The target is an ATP-binding protein from Sporomusa.

Target sequence: MSGLFHQGAKLQTFITRFKIYDKEQIPAFREQVRGVLGESDAGLLYVGFNEALNNAIAHSQALNNPVQPILVKLVIIKGKIIIIRIKNQQGGFSGNQLLTAIRTIRGDPFETVVDKESQRGLMLIDAIFDKVCYSRNGREIMMVKRLREKAG

Starting minibinder: DIVFDELDEEAIMTVIIEPEGDEVDLDALKAPFKDSKGVKIAKKDNTIYVAIYANDDKNALAKLKAAFDAQ

Predicted complex (target, then binder):
């Protein structure tokens, strides 16, 4: 019997934290995340991660001065529950209001639209993950996915 | 002694592994990194702490997760 038979022994929590201070670090961080999530949910989790990271980068640059680290936390529970949190140290936008509008009226919330690219990215994120919400100040997004067993 | 909290200032990535019952084979986790100078792995109170200080292995997280999943 070669290899592991997945006999239910992998009941552990895996928590990874990144601090991104510099734009030169970003390609390496994407590659690290690809190595972990790149095949999860047929690659959709990696797509959703990158959309959320791109939003955080864009909002960090828009607020400018000085560059503050983007904080990323990736939690994998028993290989089944994926939790991703991405936090800016500055700025924020009314992400929860936009999410509510996306879920209710198909994404045209007059008061909460920051730009079309952020709106389209957030729609994609909300379609990929089971739970998506922002912190009250709009600086941190949390995304949760429960991976189903092979049949589901 | 000093835990990985103070190493976070220089680490580009930190990983915390919280096992749920079975003891993690620390040597198995270290094996993929035996020739790596920028990776430190320590155990405290059944929790595994990993600090990665150098960007010379773009697959470091995947290697660590694979070694962990093989437990």
């Amino acid at each position: 019997m070669s290899g592991l038979f997945h006999q239910g022994a992998k009941l552990q929590t895996f928590i990874t934290r990144f601090k991104i201070y510099d734009k030169e670090q970003i390609p390496a961080f994407r590659e690290q995340v690809r190595g972990v999530l790149g095949e999860s949910d047929a690659g959709l989790l990696y797509v959703g991660f990158n959309e959320a990271l791109n939003n955080a980068i864009a909002h960090s640059q828009a607020l400018n001065n000085p560059v503050q680290p983007i904080l990323v936390k990736l939690v994998i529970i028993k290989g089944k529950i994926i939790i991703i949190r991405i936090k800016n140290q500055q700025g924020g936008f009314s992400g929860n209001q936009l999410l509510t509008a996306i879920r209710t009226i198909r994404g045209d919330p007059f008061e909460t639209v920051v730009d079309k690219e952020s709106q389209r990215g957030l729609m994609l994120i909300d379609a990929i993950f089971d739970k998506v919400c922002y912190s009250r100040n709009g600086r941190e997004i949390m995304m949760v996915k429960r991976l189903r067993e092979k049949a589901g | 002694d000093i835990v990985f909290d103070e190493l976070d200032e220089e680490a580009i990535m930190t990983v915390i592994i919280e096992p749920e019952g079975d003891e993690v084979d620390l040597d198995a986790l270290k094996a993929p990194f035996k020739d790596s100078k920028g990776v430190k792995i320590a155990k405290k109170d059944n929790t595994i702490y990993v600090a990665i200080y150098a960007n010379d292995d773009k697959n470091a997280l995947a290697k660590l997760k694979a070694a962990f999943d093989a437990q």

Nothing here was measured experimentally; all structures and binding effects are computational predictions.

## E18L

What does leucine do in place of the binder's Glu18, a first-strand residue that lies against target Thr13 and pairs with its backbone? The predicted loss is large, and the mutant cannot be placed reliably on the target. Leucine can make the same backbone bonds, so the likelier problem is its hydrophobic side chain beside a polar threonine.

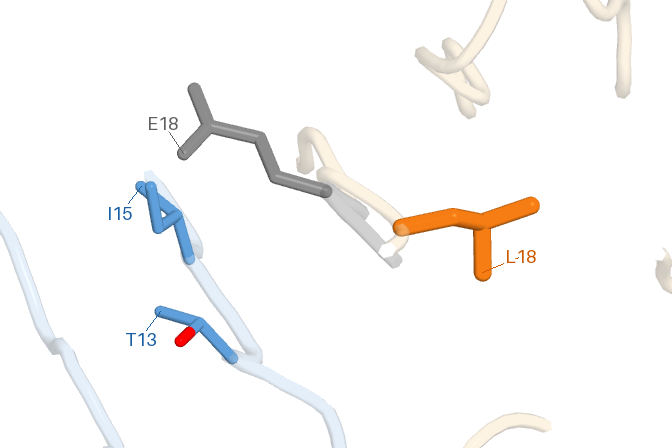
E18L near target Thr13 and Ile15, with the old side chain gray, the new one orange and target residues blue. These views use one predicted model apiece and draw its polar contacts as dashes; the text goes by what most predictions agree on, which may be fewer bonds.

## A62P

Can proline stand in for Ala62, which rests on target Gly35 from the binder's second helix? The ranking hardly moves. Pro62 touches both Gly35 and Gln32, while binder Met13 loses Gln32. Proline is often tolerated near the start of a helix, which may apply here.

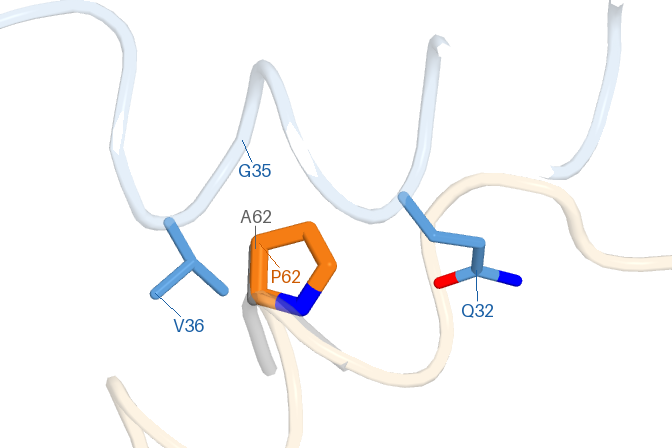
A62P with target Gln32, Gly35 and Val36.

## I17K

How does lysine fare at Ile17, where the binder's strand meets target Phe14? It ranks far worse, and no dependable complex emerges. Replacing a branched hydrocarbon with a charged group probably spoils the hydrophobic contact with the aromatic ring.

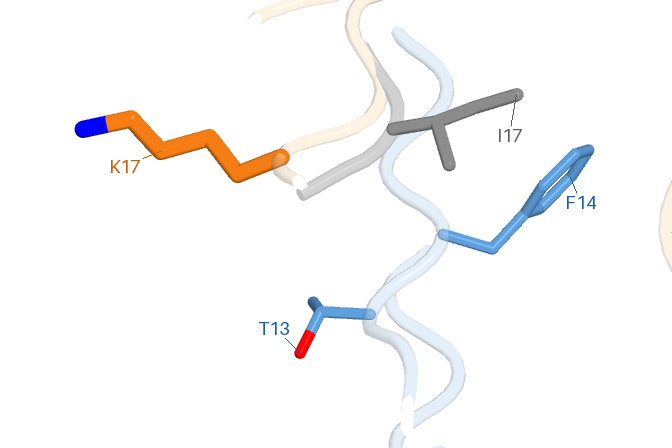
I17K, laid onto the parent's pose, near target Thr13 and Phe14.

## A60K

Does side-chain length matter at helical Ala60, whose backbone hydrogen-bonds to target Gln32? No appreciable change is predicted. Lys60 keeps the bond, as might be expected of a contact made through the main chain.

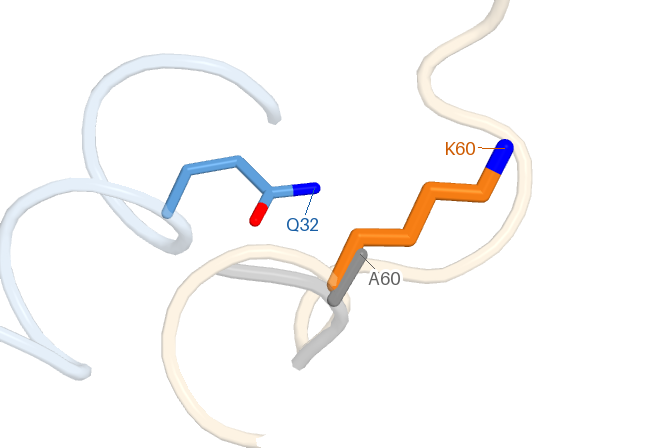
A60K beside target Gln32.

## K58V

What happens when valine replaces Lys58, a binder loop residue that touches target Glu31 and makes a backbone hydrogen bond to Gln32? The mutation is expected to help, and this mutant becomes the parent sequence. Val58 gives up that bond but sits against both Ala28 and Glu31, and binder Asn55 now hydrogen-bonds to Gln32. A compact nonpolar group seems to fit this face of the target's helix better than a flexible lysine, despite the nearby negative charge.

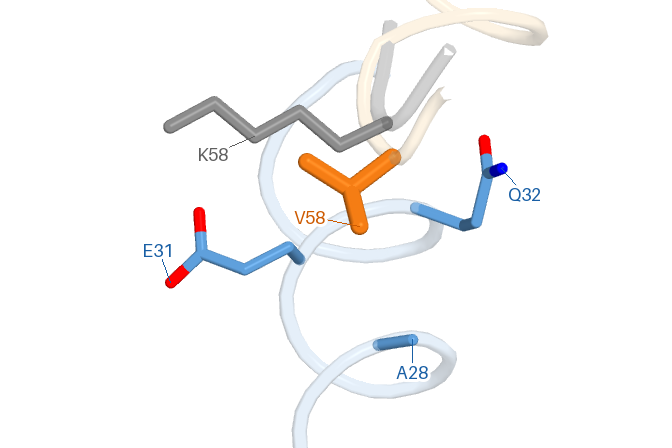
K58V with target Ala28, Glu31 and Gln32.

## M13N

Can asparagine do the work of Met13, which reaches from the binder's strand to target Thr16, Phe18 and Gln32? This is a predicted loss. Asn13 hydrogen-bonds to Thr16 and still touches Phe18, but no longer meets Gln32, and binder residues 60 to 62 shed some contacts. The new bond apparently cannot make up for methionine's length and nonpolar surface.

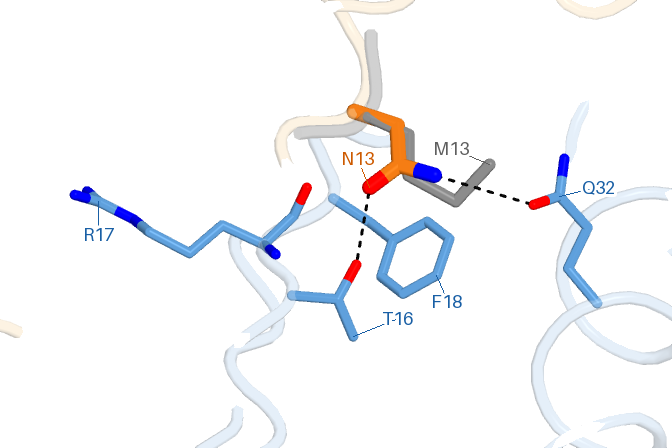
M13N among target Thr16, Arg17, Phe18 and Gln32.

## M13L

What about leucine at the same position, facing Thr16, Phe18 and Gln32? It ranks worse than the parent sequence. Leu13 keeps Thr16 and Phe18 but misses Gln32. Hydrophobicity alone seems insufficient, and methionine's longer, unbranched shape may be what fits.

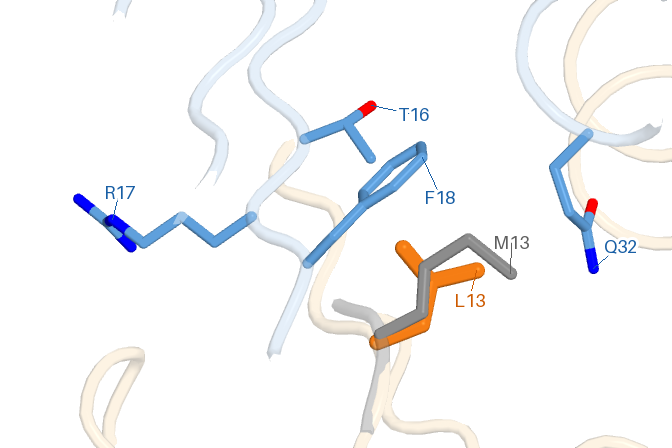
M13L among target Thr16, Arg17, Phe18 and Gln32.

## E18K

What follows from reversing the charge of Glu18, which in the current parent lies against target Thr13 and pairs with the backbones of Gln12 and Thr13? The prediction is essentially neutral. Lys18 retains only the pairing with Thr13. Taken with E18L, this suggests that a long, polar side chain matters more than the sign of its charge.

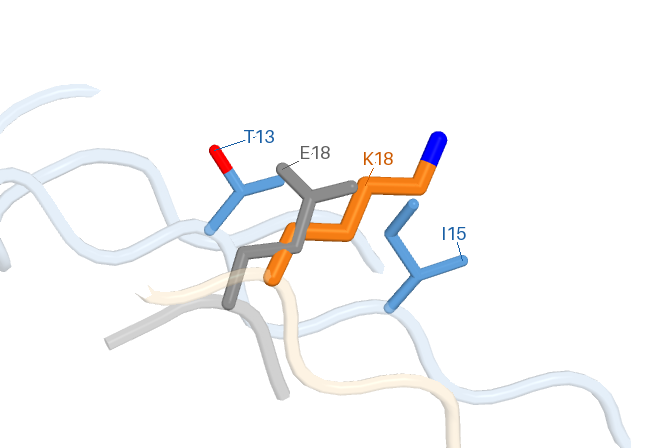
E18K near target Thr13 and Ile15.

## L61V

How does the smaller valine compare with helical Leu61, which contacts target Thr16, Phe18, Gln32 and Val36? The two rank about level. Val61 keeps Val36 and the backbone bond to Gln32, trading the other side-chain contacts for Phe14. This hydrophobic patch appears to accept more than one aliphatic shape.

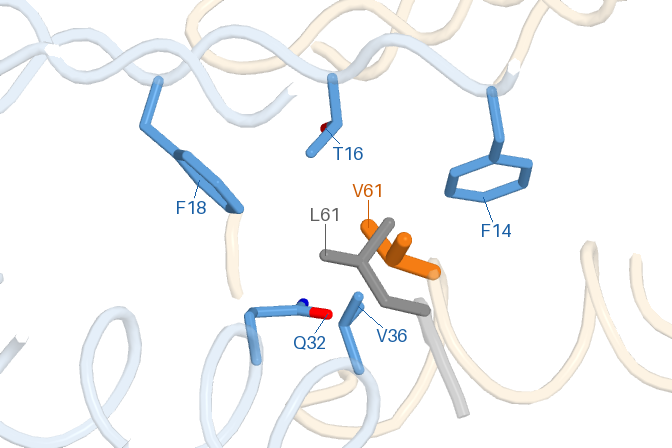
L61V with target Phe14, Thr16, Phe18, Gln32 and Val36.

## A60V

Does a branched side chain affect Ala60 and its backbone bond to target Gln32? It is expected neither to help nor to hurt. The bond persists, although binder Asn55 loses its own to Gln32. As with lysine, the side chain here seems to count for little.

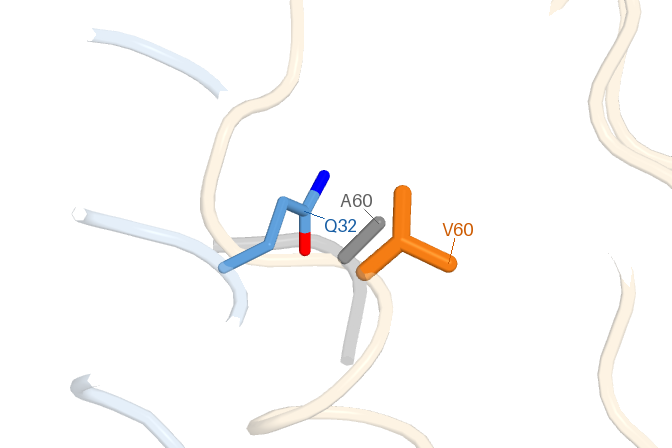
A60V beside target Gln32.

## A62L

What does leucine do at Ala62, opposite target Gly35? It is expected to hurt. Leu62 still touches Gly35, while binder Met13 loses Gln32, as it did with proline. Unlike proline, leucine makes no Gln32 contact of its own, and it may be too bulky for such a close approach to the target's helix.

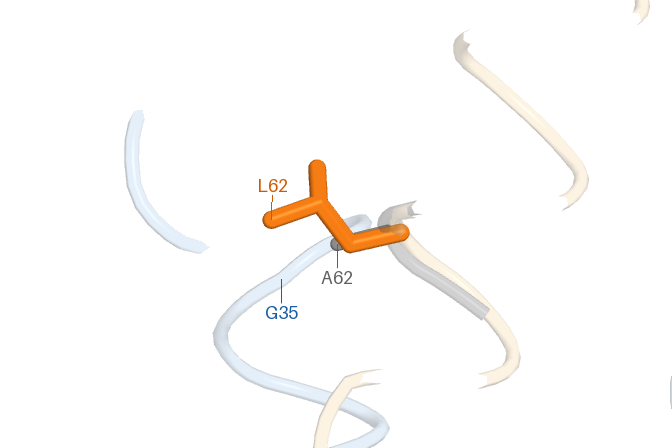
A62L opposite target Gly35.

## M13E

How does glutamate behave in place of Met13, amid target Thr16, Phe18 and Gln32? The result is a large predicted loss. Glu13 touches only Phe18, and the binder's Asn55 and Asp57 both lose their bonds to Gln32. A charge in this largely nonpolar site is probably costly and may unsettle the neighboring loop.

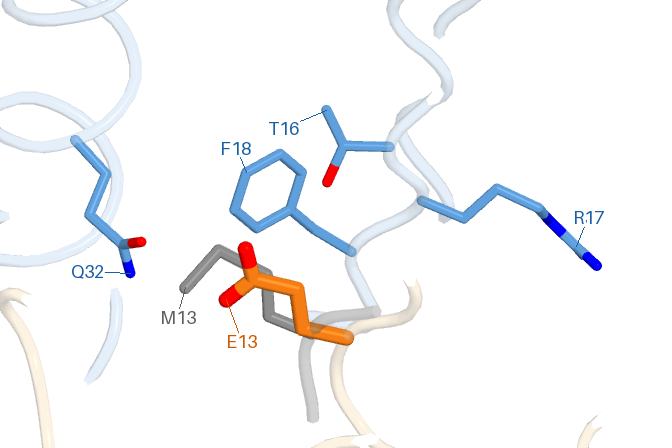
M13E among target Thr16, Arg17, Phe18 and Gln32.

## T14P

What is the effect of proline at Thr14, where the binder's strand pairs with the backbone of target Arg17? The mutant ranks far worse and has no trustworthy binding geometry. Proline lacks an amide hydrogen and restricts the backbone, so it likely breaks the pairing between the strands.

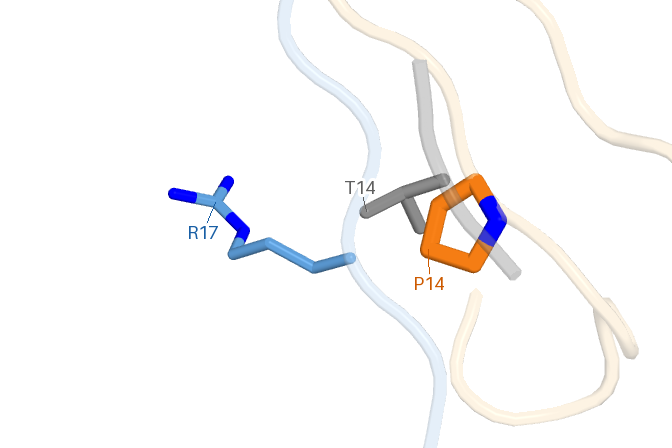
T14P beside target Arg17.

## D57P

Can the binder's loop take proline at Asp57, whose backbone hydrogen-bonds to target Gln32? This is expected to hurt badly, and the prediction leaves the binder's position uncertain. The rigid ring may prevent the loop from adopting the shape that presents its backbone to Gln32.

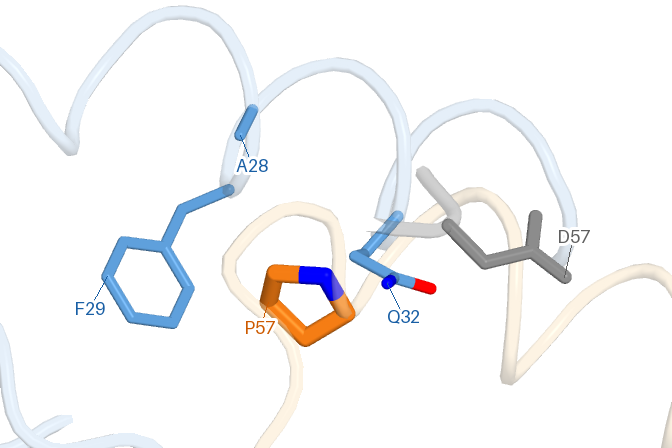
D57P, laid onto the parent's pose, near target Ala28, Phe29 and Gln32.

## E20I

What does isoleucine bring to Glu20, a loop residue just past the binder's strand that now shares a backbone bond with target Lys10? There is no clear predicted gain or loss. Ile20 exchanges the bond for contact with Lys10 and Leu11, and binder Asp5 forms a salt bridge with target Arg17. These changes may simply offset one another.

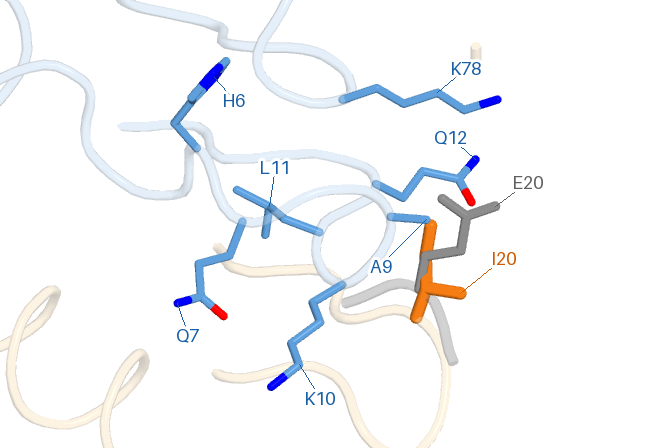
E20I near target Lys10, Leu11 and Gln12.

## A54S

Does serine make a difference at Ala54, a binder loop residue with no steady target contact? It brings a predicted gain and is carried into the parent sequence. Ser54 makes no lasting contact either. Elsewhere, binder Asn55, Thr14 and Gln71 gain hydrogen bonds to target Gln25, Thr16 and Lys10, respectively, while Val15 loses Thr16 and Leu61 loses Phe18. Serine may adjust the loop, but the contacts do not establish a cause.

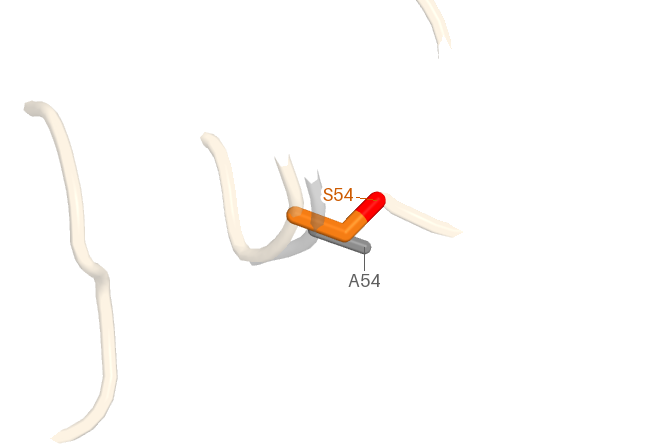
A54S, with no target residue close enough to be drawn.

## E23D

What comes of shortening Glu23, another loop residue without a steady target contact, to aspartate? The mutant ranks better and becomes the parent sequence. Asp23 also stays clear of the target. Binder Leu61 and Leu64 gain contact with target Phe14, and Met13 with Thr16, while some backbone bonds along the strand disappear. Any benefit is presumably indirect, and its source is unclear.

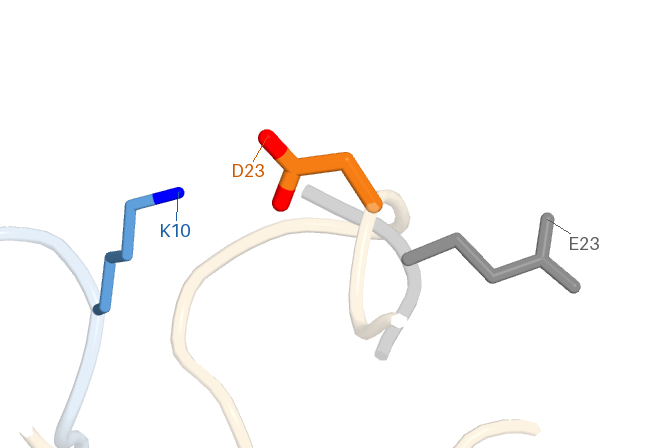
E23D with target Lys10.

## The resulting design

The best design overall carries E23D/A54S/K58V. It ranks far better than the starting minibinder, and its interface is predicted with confidence.

Final sequence: DIVFDELDEEAIMTVIIEPEGDDVDLDALKAPFKDSKGVKIAKKDNTIYVAIYSNDDVNALAKLKAAFDAQ

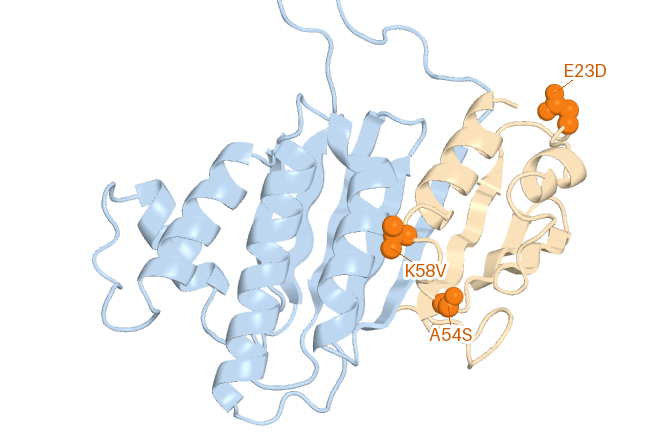
The final complex, with the target pale blue, the binder pale orange and side chains that differ from the start as orange spheres.

## What the target wants

The predictions favor a binder strand whose residues 14, 16 and 18 pair with the backbones of target Arg17, Ile15 and Thr13. Between them, nonpolar side chains meet the target's aromatic rings: Val15 and Ile17 lie against Phe14, and Met13 reaches Thr16, Phe18, Phe29 and Gln32. Methionine outranks every replacement tried at 13, while position 18 accepts a long, polar residue of either charge.

The binder's second helix also covers target Phe14, using Leu61, Leu64 and Lys65, and position 61 accepts leucine or valine. Just before that helix, the predictions favor a compact nonpolar residue at 58, against target Ala28 and Glu31, and a loop that lets the backbones of 57, 60 and 61 hydrogen-bond to Gln32. Position 62 does best with something small opposite Gly35, whereas 60 and 20 tolerate the changes tried. Ser54 and Asp23 are favored without steady contacts of their own.

The changes predicted to hurt, and so best avoided, are proline at 14 or 57, lysine at 17, leucine at 18 or 62, and asparagine, leucine or especially glutamate at 13.